# Nanobody substitutions against an archaeal DsrH like protein

The target was a DsrH like protein from Archaea.

Target sequence: MNGGELLDDSENTTRDVFLLTKPPKSDRAKICLRLAALSKNAILYLAGDGVYNLLGDAIEALPSARIFACKEDLEARGVQPGRIAETHCDFYDILVEEMMLDGNRIYTF

Starting nanobody, numbered sequentially along the chain: QVQLAESGGGLVQPGGSLRLSCSASGGNFDIFIAGWYRQAPGKQRELVASILTVVRIYTNYADSVKGRFTISRDNVEKRVYLEMNNLKPEDTAVYYCNAHTNDGNYWGQGTQVTVSS

Predicted starting complex, target first:
């Protein structure tokens, strides 16, 4: 999936938007990452304590999902995004736009 | 099942003000993000204002309403408001409340706002 920068095609036009706010040992985070792994068109947004999931191996096993992390929340917690997460100072603007698009499915953890 | 009901629409002269209210009911639920959309005749529905209520309170506005409209939420009453000031004829539209909850994505029926001299 992310080997290219473009989504292809009709089977996976619906985007699954996952907002993860819980740390890696929580049941919510485990369920979120499991569901994201099953989705063919997933975007994962990490905010609050959710940014701590970048420290675990489970999130690195999701190479098909685009991962966004809130820069402010990363800095507040001393977490580095590494190469797997995009960081943006306008994270909440991007998140809100994505969540409010018609046709997207929203999962909050 | 969550139900959304809008109120506060009506006819107002240019420069006037209205306050829209959206009441959410229907059991135990959390609202993650809510917003106001509007649709004028012959136009696509557009997002006017949104309020994110998880992690932190974050508000966002369409450029055309920035500085004139204010979105807010009452967590206790499960209400979302849109305070509209300095109304212009181009604000004329049906305004819809939208809320994403842990139980689903919901829309109200809409309330008409008409700005005319």
């Amino acid at each position: 999936m992310n080997g290219g920068e473009l989504l292809d095609d009709s089977e996976n036009t619906t985007r699954d938007v996952f907002l993860l706010t819980k740390p890696p040992k929580s049941d919510r985070a485990k369920i979120c990452l499991r569901l994201a792994a099953l989705s063919k068109n997933a975007i994962l947004y990490l905010a609050g304590d959710g940014v701590y999931n970048l420290l675990g191996d489970a999130i690195e096993a999701l190479p098909s999902a685009r991962i966004f992390a809130c820069k402010e929340d990363l800095e507040a917690r001393g977490v580095q995004p590494g190469r797997i997460a995009e960081t943006h100072c306008d994270f909440y603007d991007i998140l809100v736009e994505e969540m409010m698009l018609d046709g997207n499915r929203i999962y909050t953890f | 099942q969550v139900q959304l009901a809008e109120s506060g629409g009506g006819l107002v002269q240019p420069g006037g003000s209205l306050r829209l209210s959206c009441s959410a009911s229907g059991g135990n639920f959390d609202i993650f993000i809510a917003g106001w959309y509007r649709q004028a005749p012959g136009k696509q529905r557009e997002l006017v204002a949104s309020i994110l209520t998880v992690v932190r309170i974050y508000t966002n506005y369409a450029d055309s309403v920035k500085g004139r409209f204010t979105i807010s939420r009452d967590n206790v009453e499960k209400r979302v408001y849109l305070e509209m000031n300095n109304l212009k004829p181009e604000d004329t539209a049906v305004y819809y409340c939208n809320a994403h909850t842990n139980d689903g994505n919901y829309w109200g029926q809409g309330t008409q706002v008409t700005v005319s001299s």

All structures and binding outcomes described here are computed predictions rather than measurements.

## CDR1 and neighbouring positions

Trial 1 changed F to I at position 32, in the binder's CDR1. For this variant, the interface with the target was predicted to bind better. F32 had rested against T108 on a target strand, and I32 kept that contact while also reaching the helix residue M99. A compact, branched hydrophobic side chain may fit between helix and strand better than a flat ring. The variant became the best design so far.

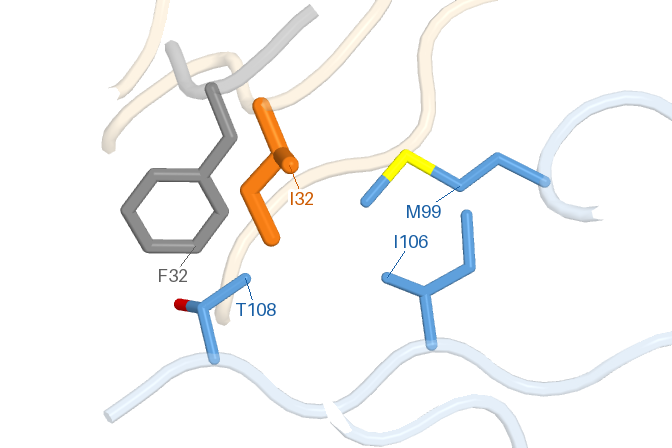
F to I at binder position 32, with the old side chain in gray, the new one in orange, and target residues M99, I106 and T108 in blue. In every panel, a dashed line is a polar contact in that particular model; the text follows the consensus of the predictions, so the two can differ.

Trial 2 combined G to E at position 35 in CDR1 with N to Y at position 98 in CDR3. Following these substitutions, the complex was predicted to be far less stable. Both original residues had only grazed the target's M100, and the variant could not be placed reliably on the target. Added bulk or charge beside the methionine might have been responsible, but the two changes could not be separated. Neither was kept.

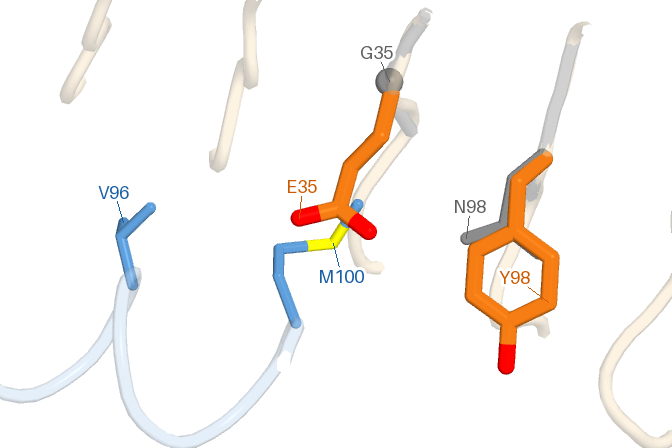
G to E at position 35 and N to Y at position 98, laid onto the earlier pose, with target V96 and M100.

Trial 3 changed L to V at position 52, in CDR2. My read was a probable large loss in predicted affinity. The binder's L52 had lain against Y92, V96 and M99 of the target, whereas the valine variant had no dependable binding position. Valine is also hydrophobic but is shorter and branches earlier, which suggested that reach and shape mattered here. L52 stayed.

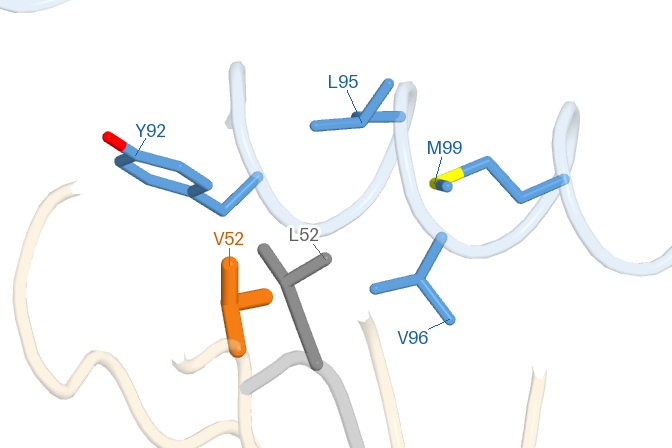
L to V at position 52, with target Y92, L95, V96 and M99.

## CDR1 and CDR2 around the methionine patch

Trial 4 paired I to L at position 33 in CDR1 with V to A at position 54 in CDR2. This variant was predicted to bind worse than the best design so far. L33 met the target's V96, M99 and M100 just as I33 had, and A54, like V54, only brushed the target's L19.

Elsewhere, the binder's V55 left target Y92 for T21 and G48, and its H100 gained a hydrogen bond to the backbone of target M99. These shifts did not clearly explain the decline or assign it to either substitution. The pair was dropped.

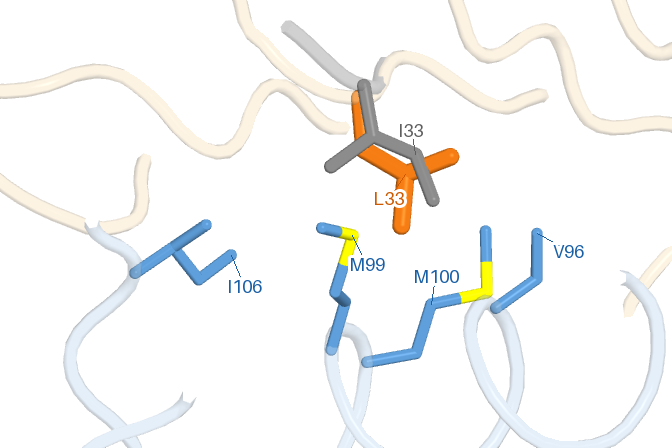
I to L at position 33, with target V96, M99, M100 and I106.

Trial 5 made I to Y at position 32 and V to R at position 55, in CDR2. With both in place, the modelled complex was much less stable. I32 had contacted the target's M99 and T108, and V55 its Y92, but no trustworthy arrangement emerged for the variant. Each change put a larger, more polar group where a compact hydrophobic one had been, so either could have disturbed the fit. Both were discarded.

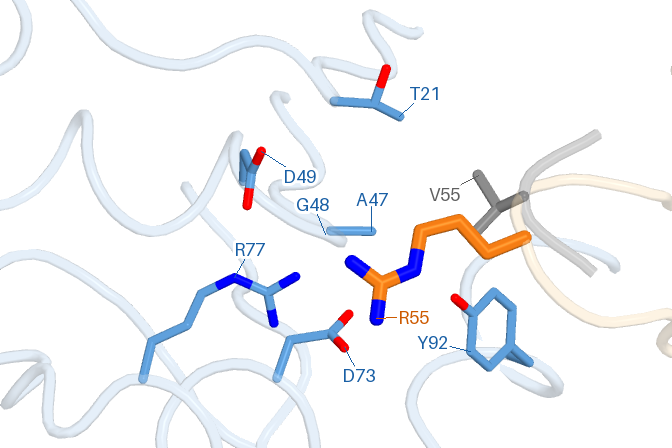
V to R at position 55, laid onto the earlier pose, with target residues including T21, A47, G48, D73 and Y92.

Trial 6 introduced I to K at position 33 and Y to S at position 58, in CDR2. The likely result was a steep fall in predicted affinity. I33 had covered the target's V96, M99 and M100, while Y58 had leaned on target Y92 and D93 and hydrogen-bonded to D93. How the variant would sit was uncertain. A charge on a nonpolar patch and the loss of an aromatic ring were both plausible causes, and neither change was retained.

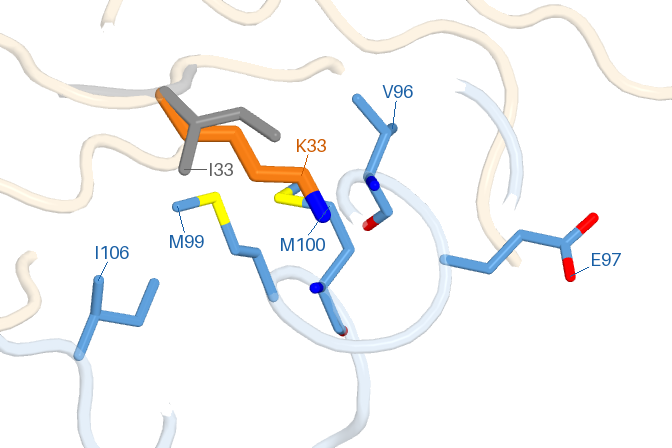
I to K at position 33, laid onto the earlier pose, with target V96, E97, M99, M100 and I106.

Trial 7 joined G to S at position 35 with L to Y at position 52. The interface of this variant was predicted to bind far worse. G35 had been at the fringe of target M100 and L52 against target Y92, V96 and M99, and the new contacts could not be established. Tyrosine may have been the wrong shape for the leucine's site, although the serine could also have contributed. The best design so far was unchanged.

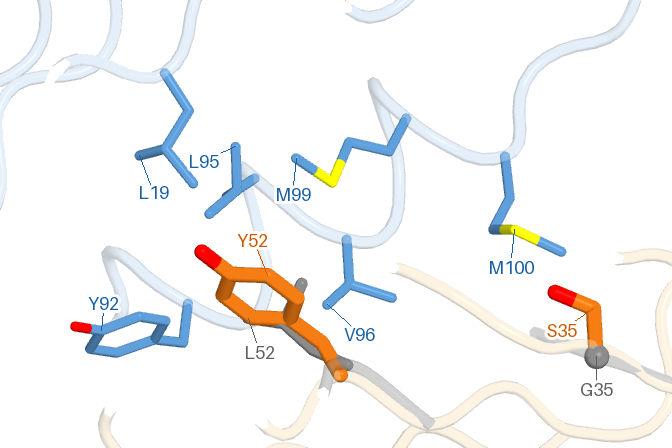
L to Y at position 52 and G to S at position 35, laid onto the earlier pose, with target residues including Y92, V96, M99 and M100.

Trial 8 combined I to L at position 33 with S to Q at position 50, in CDR2. Following these substitutions, the complex was predicted to be more stable. L33 preserved the contacts with target V96, M99 and M100. S50 had sat against target M100, whereas Q50 only skimmed V96 and M100.

The surrounding contacts also rearranged. The binder's V54, V55 and Y58 gained contact with target L19, T21 and V96, respectively, while its Y37, L52 and V55 lost contact with target M100, V96 and Y92. The benefit may have come from a reseating of the loops, but this trial could not credit either substitution alone. Both were carried forward.

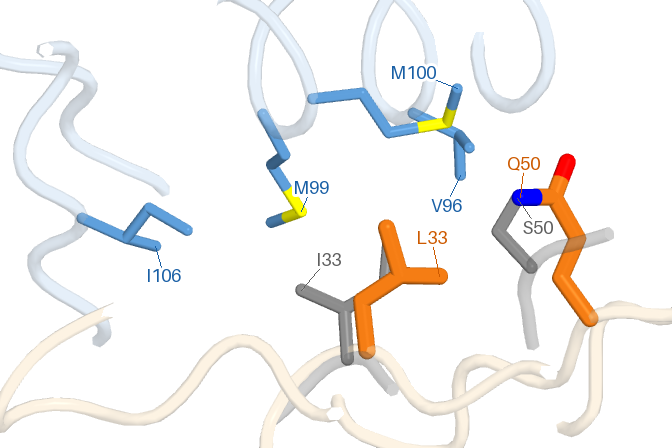
I to L at position 33 and S to Q at position 50, with target V96, M99, M100 and I106.

## CDR2 and the target's aspartates

Trial 9 changed T to D at position 53, in CDR2. I read this as a probable gain in predicted affinity. Neither residue made lasting contact with the target, but the binder's R56 regained a salt bridge to target D73 that had been present in the starting design. The aspartate may have acted indirectly, by influencing the loop's shape or the arginine's orientation. D53 joined the best design so far.

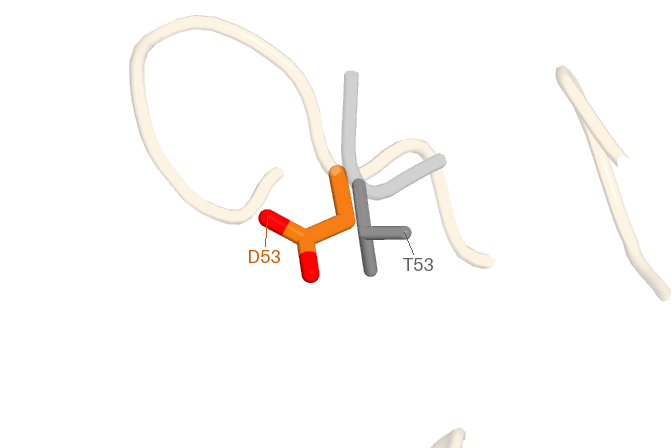
T to D at position 53, with no target residue near enough to be drawn.

Trial 10 changed Y to W at position 58. The variant was predicted to bind about as well as the best design so far. Like tyrosine, tryptophan lay against the target's Y92, D93 and V96 and hydrogen-bonded to D93. Both offer an aromatic surface and a hydrogen-bond donor, which probably made them interchangeable here. Y58 was retained.

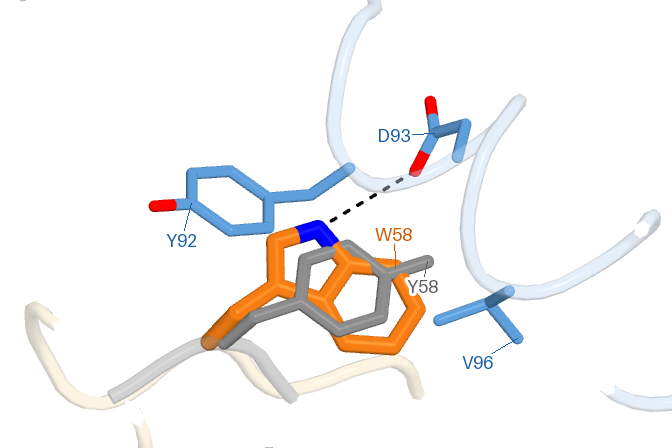
Y to W at position 58, with target Y92, D93 and V96.

## The hydrophobic surface across helix and strands

Trial 11 changed L to I at position 33. After this reversal, the computed complex was less stable. Isoleucine still touched the target's V96, M99 and M100, but the binder's L52 lost target M99 and its H100 lost target I106. The different branching seemed to affect how neighbouring residues settled. This supported a contribution from leucine in trial 8, and L33 stayed.

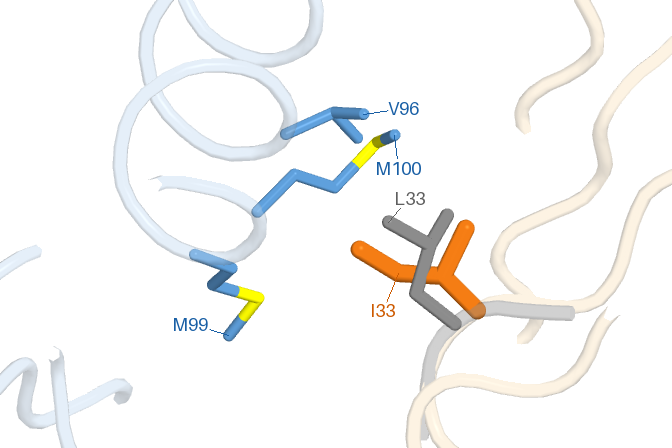
L to I at position 33, with target V96, M99 and M100.

Trial 12 changed I to Y at position 32, this time alone. Predicted affinity probably dropped sharply. In the best design so far, I32 contacted the target's M99, I106 and T108. Y32 did the same, but the binder's H100 lost its contact with I106. That seemed a small change for so large an effect, although a poor fit for rings would agree with the earlier preference for isoleucine over phenylalanine. I32 was kept.

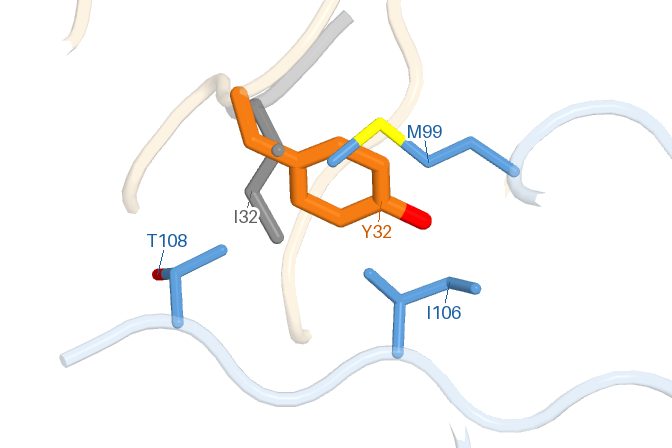
I to Y at position 32, with target M99, I106 and T108.

Trial 13 paired L to I at position 33 with V to T at position 55. For this variant, modelled binding was weaker. I33 held target V96 and M99 but not M100, and the binder's L52 and H100 lost the same contacts as in trial 11. V55 had met target T21, A47 and G48, while T55 gave up A47 and hydrogen-bonded to target Y92. Isoleucine alone had already caused a decline, so the threonine's effect was unclear, but its new bond did not rescue the pair. Neither was adopted.

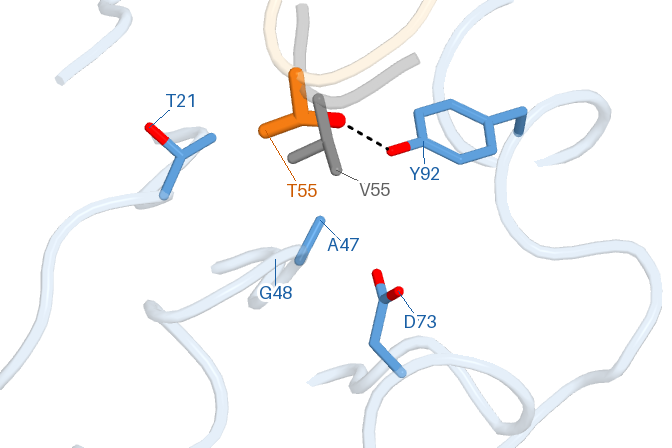
V to T at position 55, with target T21, A47, G48, D73 and Y92.

Trial 14 changed L to T at position 33. The resulting complex was predicted to be far less stable. Leucine had covered the target's V96, M99 and M100, and the threonine variant found no convincing position on the target. A shorter side chain bearing a hydroxyl probably covered this nonpolar patch poorly. The substitution was rejected.

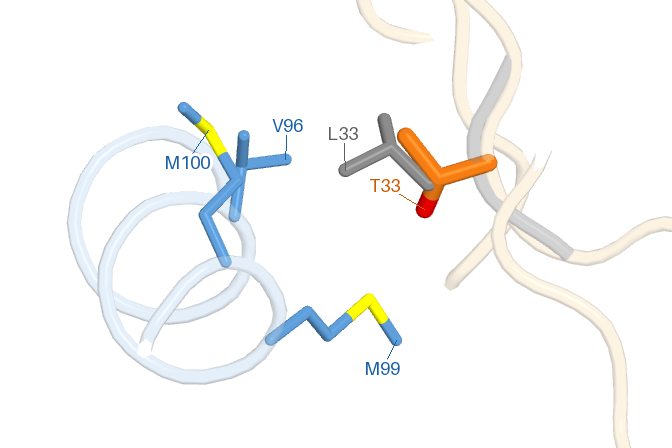
L to T at position 33, laid onto the earlier pose, with target V96, M99 and M100.

Trial 15 changed L to F at position 33. My reading was that much predicted affinity was probably lost. F33 still reached the target's V96, M99 and M100, but the binder's L52 no longer met M99. The contacts did not account for the size of the loss, though a rigid ring may have fitted less closely than leucine. Hydrophobicity alone appeared insufficient, and L33 remained.

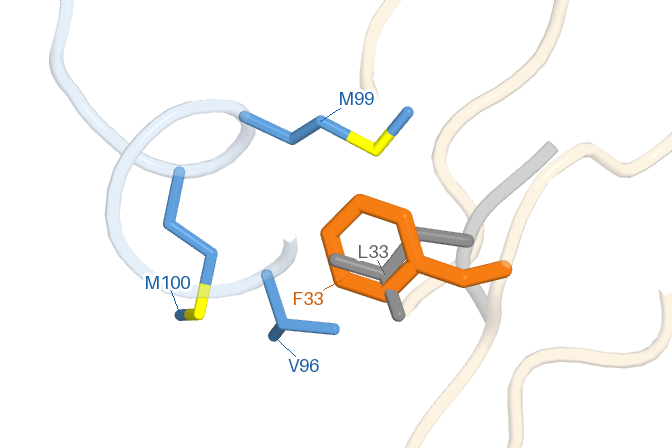
L to F at position 33, with target V96, M99 and M100.

Trial 16 combined L to Y at position 33 with Y to E at position 58. The variant's interface was predicted to bind much worse. L33 had rested on the target's V96, M99 and M100, and Y58 on its Y92, D93 and V96, but the new binding geometry was unresolved. Tyrosine may have shared phenylalanine's difficulty at position 33, while glutamate could not donate the hydrogen bond to target D93 and might have repelled it. Their effects were not separable, and both were dropped.

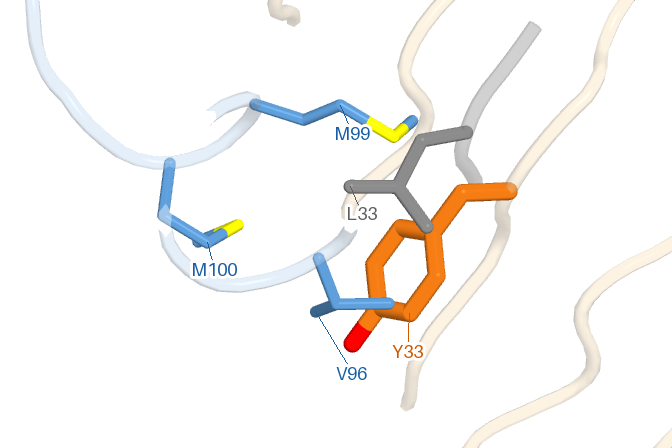
L to Y at position 33, with target V96, M99 and M100.

Trial 17 changed L to W at position 52. Following this substitution, computed stability fell steeply. Leucine had nestled against the target's Y92, V96 and M99, whereas the tryptophan variant could not be positioned with any certainty. Since the smaller valine had also fared poorly, the site appeared to need a close match in size and shape. L52 was kept.

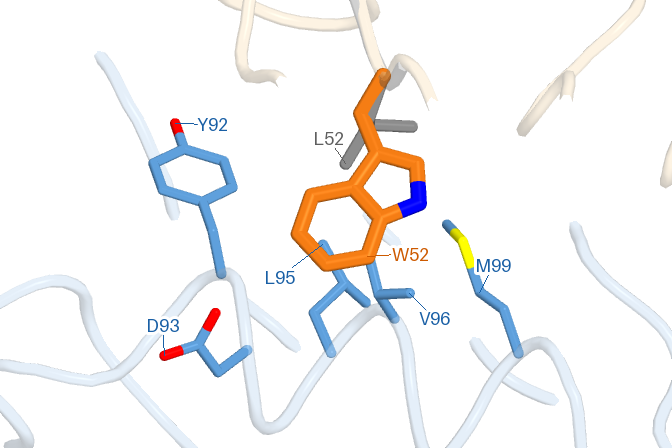
L to W at position 52, laid onto the earlier pose, with target Y92, D93, L95, V96 and M99.

Trial 18 changed I to Q at position 32. I took the result as a probable large loss in predicted affinity. Q32 hydrogen-bonded to target T108 and still touched I106, but lacked isoleucine's nonpolar contacts with M99 and T108. The binder's H100 also lost target I106. The hydrogen bond apparently did not repay the lost hydrophobic contact, and I32 stayed.

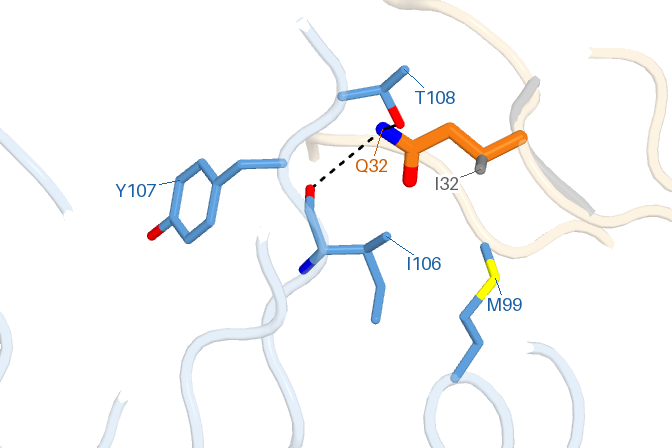
I to Q at position 32, with target M99, I106, Y107 and T108.

Trial 19 changed I to T at position 32. This variant was predicted to bind worse. T32 only grazed the target's M99, I106 and T108, all of which isoleucine had contacted firmly. Threonine branches like isoleucine, which may explain why it cost less than glutamine or tyrosine, but it is shorter and more polar. It was not carried forward.

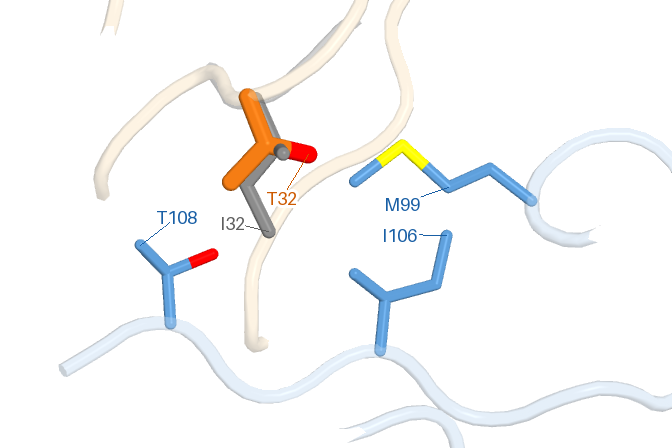
I to T at position 32, with target M99, I106 and T108.

## The resulting complex

The best design overall was that of trial 9, carrying F to I at position 32, I to L at position 33, S to Q at position 50 and T to D at position 53. It was predicted to bind far better than the starting nanobody, with moderate confidence in the modelled interface.

Final sequence: QVQLAESGGGLVQPGGSLRLSCSASGGNFDIILAGWYRQAPGKQRELVAQILDVVRIYTNYADSVKGRFTISRDNVEKRVYLEMNNLKPEDTAVYYCNAHTNDGNYWGQGTQVTVSS

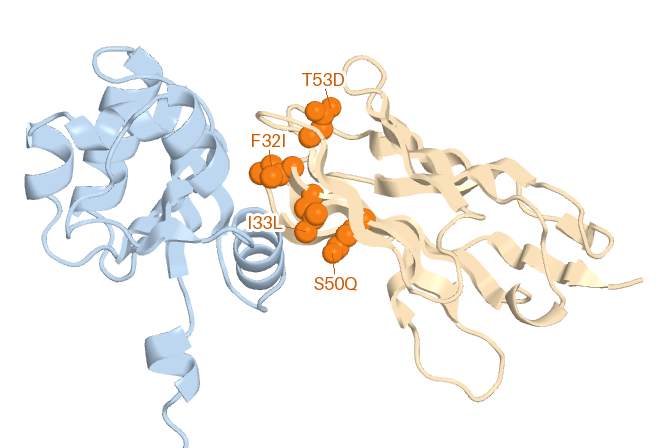
The whole final complex, with the target in pale blue, the binder in pale orange, and side chains that differ from the start as orange spheres.

## What this target wants from a binder

The predictions favored closely fitted aliphatic side chains at the centre of the interface: isoleucine at binder position 32 against target M99, I106 and T108, leucine at 33 against V96, M99 and M100, and leucine at 52 against Y92, V96 and M99. Aromatic or polar residues at 32 and 33 were disfavored, as were valine and tryptophan at 52. Even isoleucine at 33 fell short in the final background.

Around this centre, the predictions favored an aromatic hydrogen-bond donor at 58, either tyrosine or tryptophan, facing target D93. They also favored aspartate at 53, which accompanied the salt bridge from binder R56 to target D73. The binder's V54 and V55 covered target L19, T21, A47 and G48, and its H100 met target M100 and I106, although these positions, like Q50, were never varied alone. Enlarging G35 appeared only in pairs that fared poorly, so it remained a possible risk. Overall, the predictions favored preserving the hydrophobic fit and avoiding extra bulk or new hydrogen bonds that came at its expense.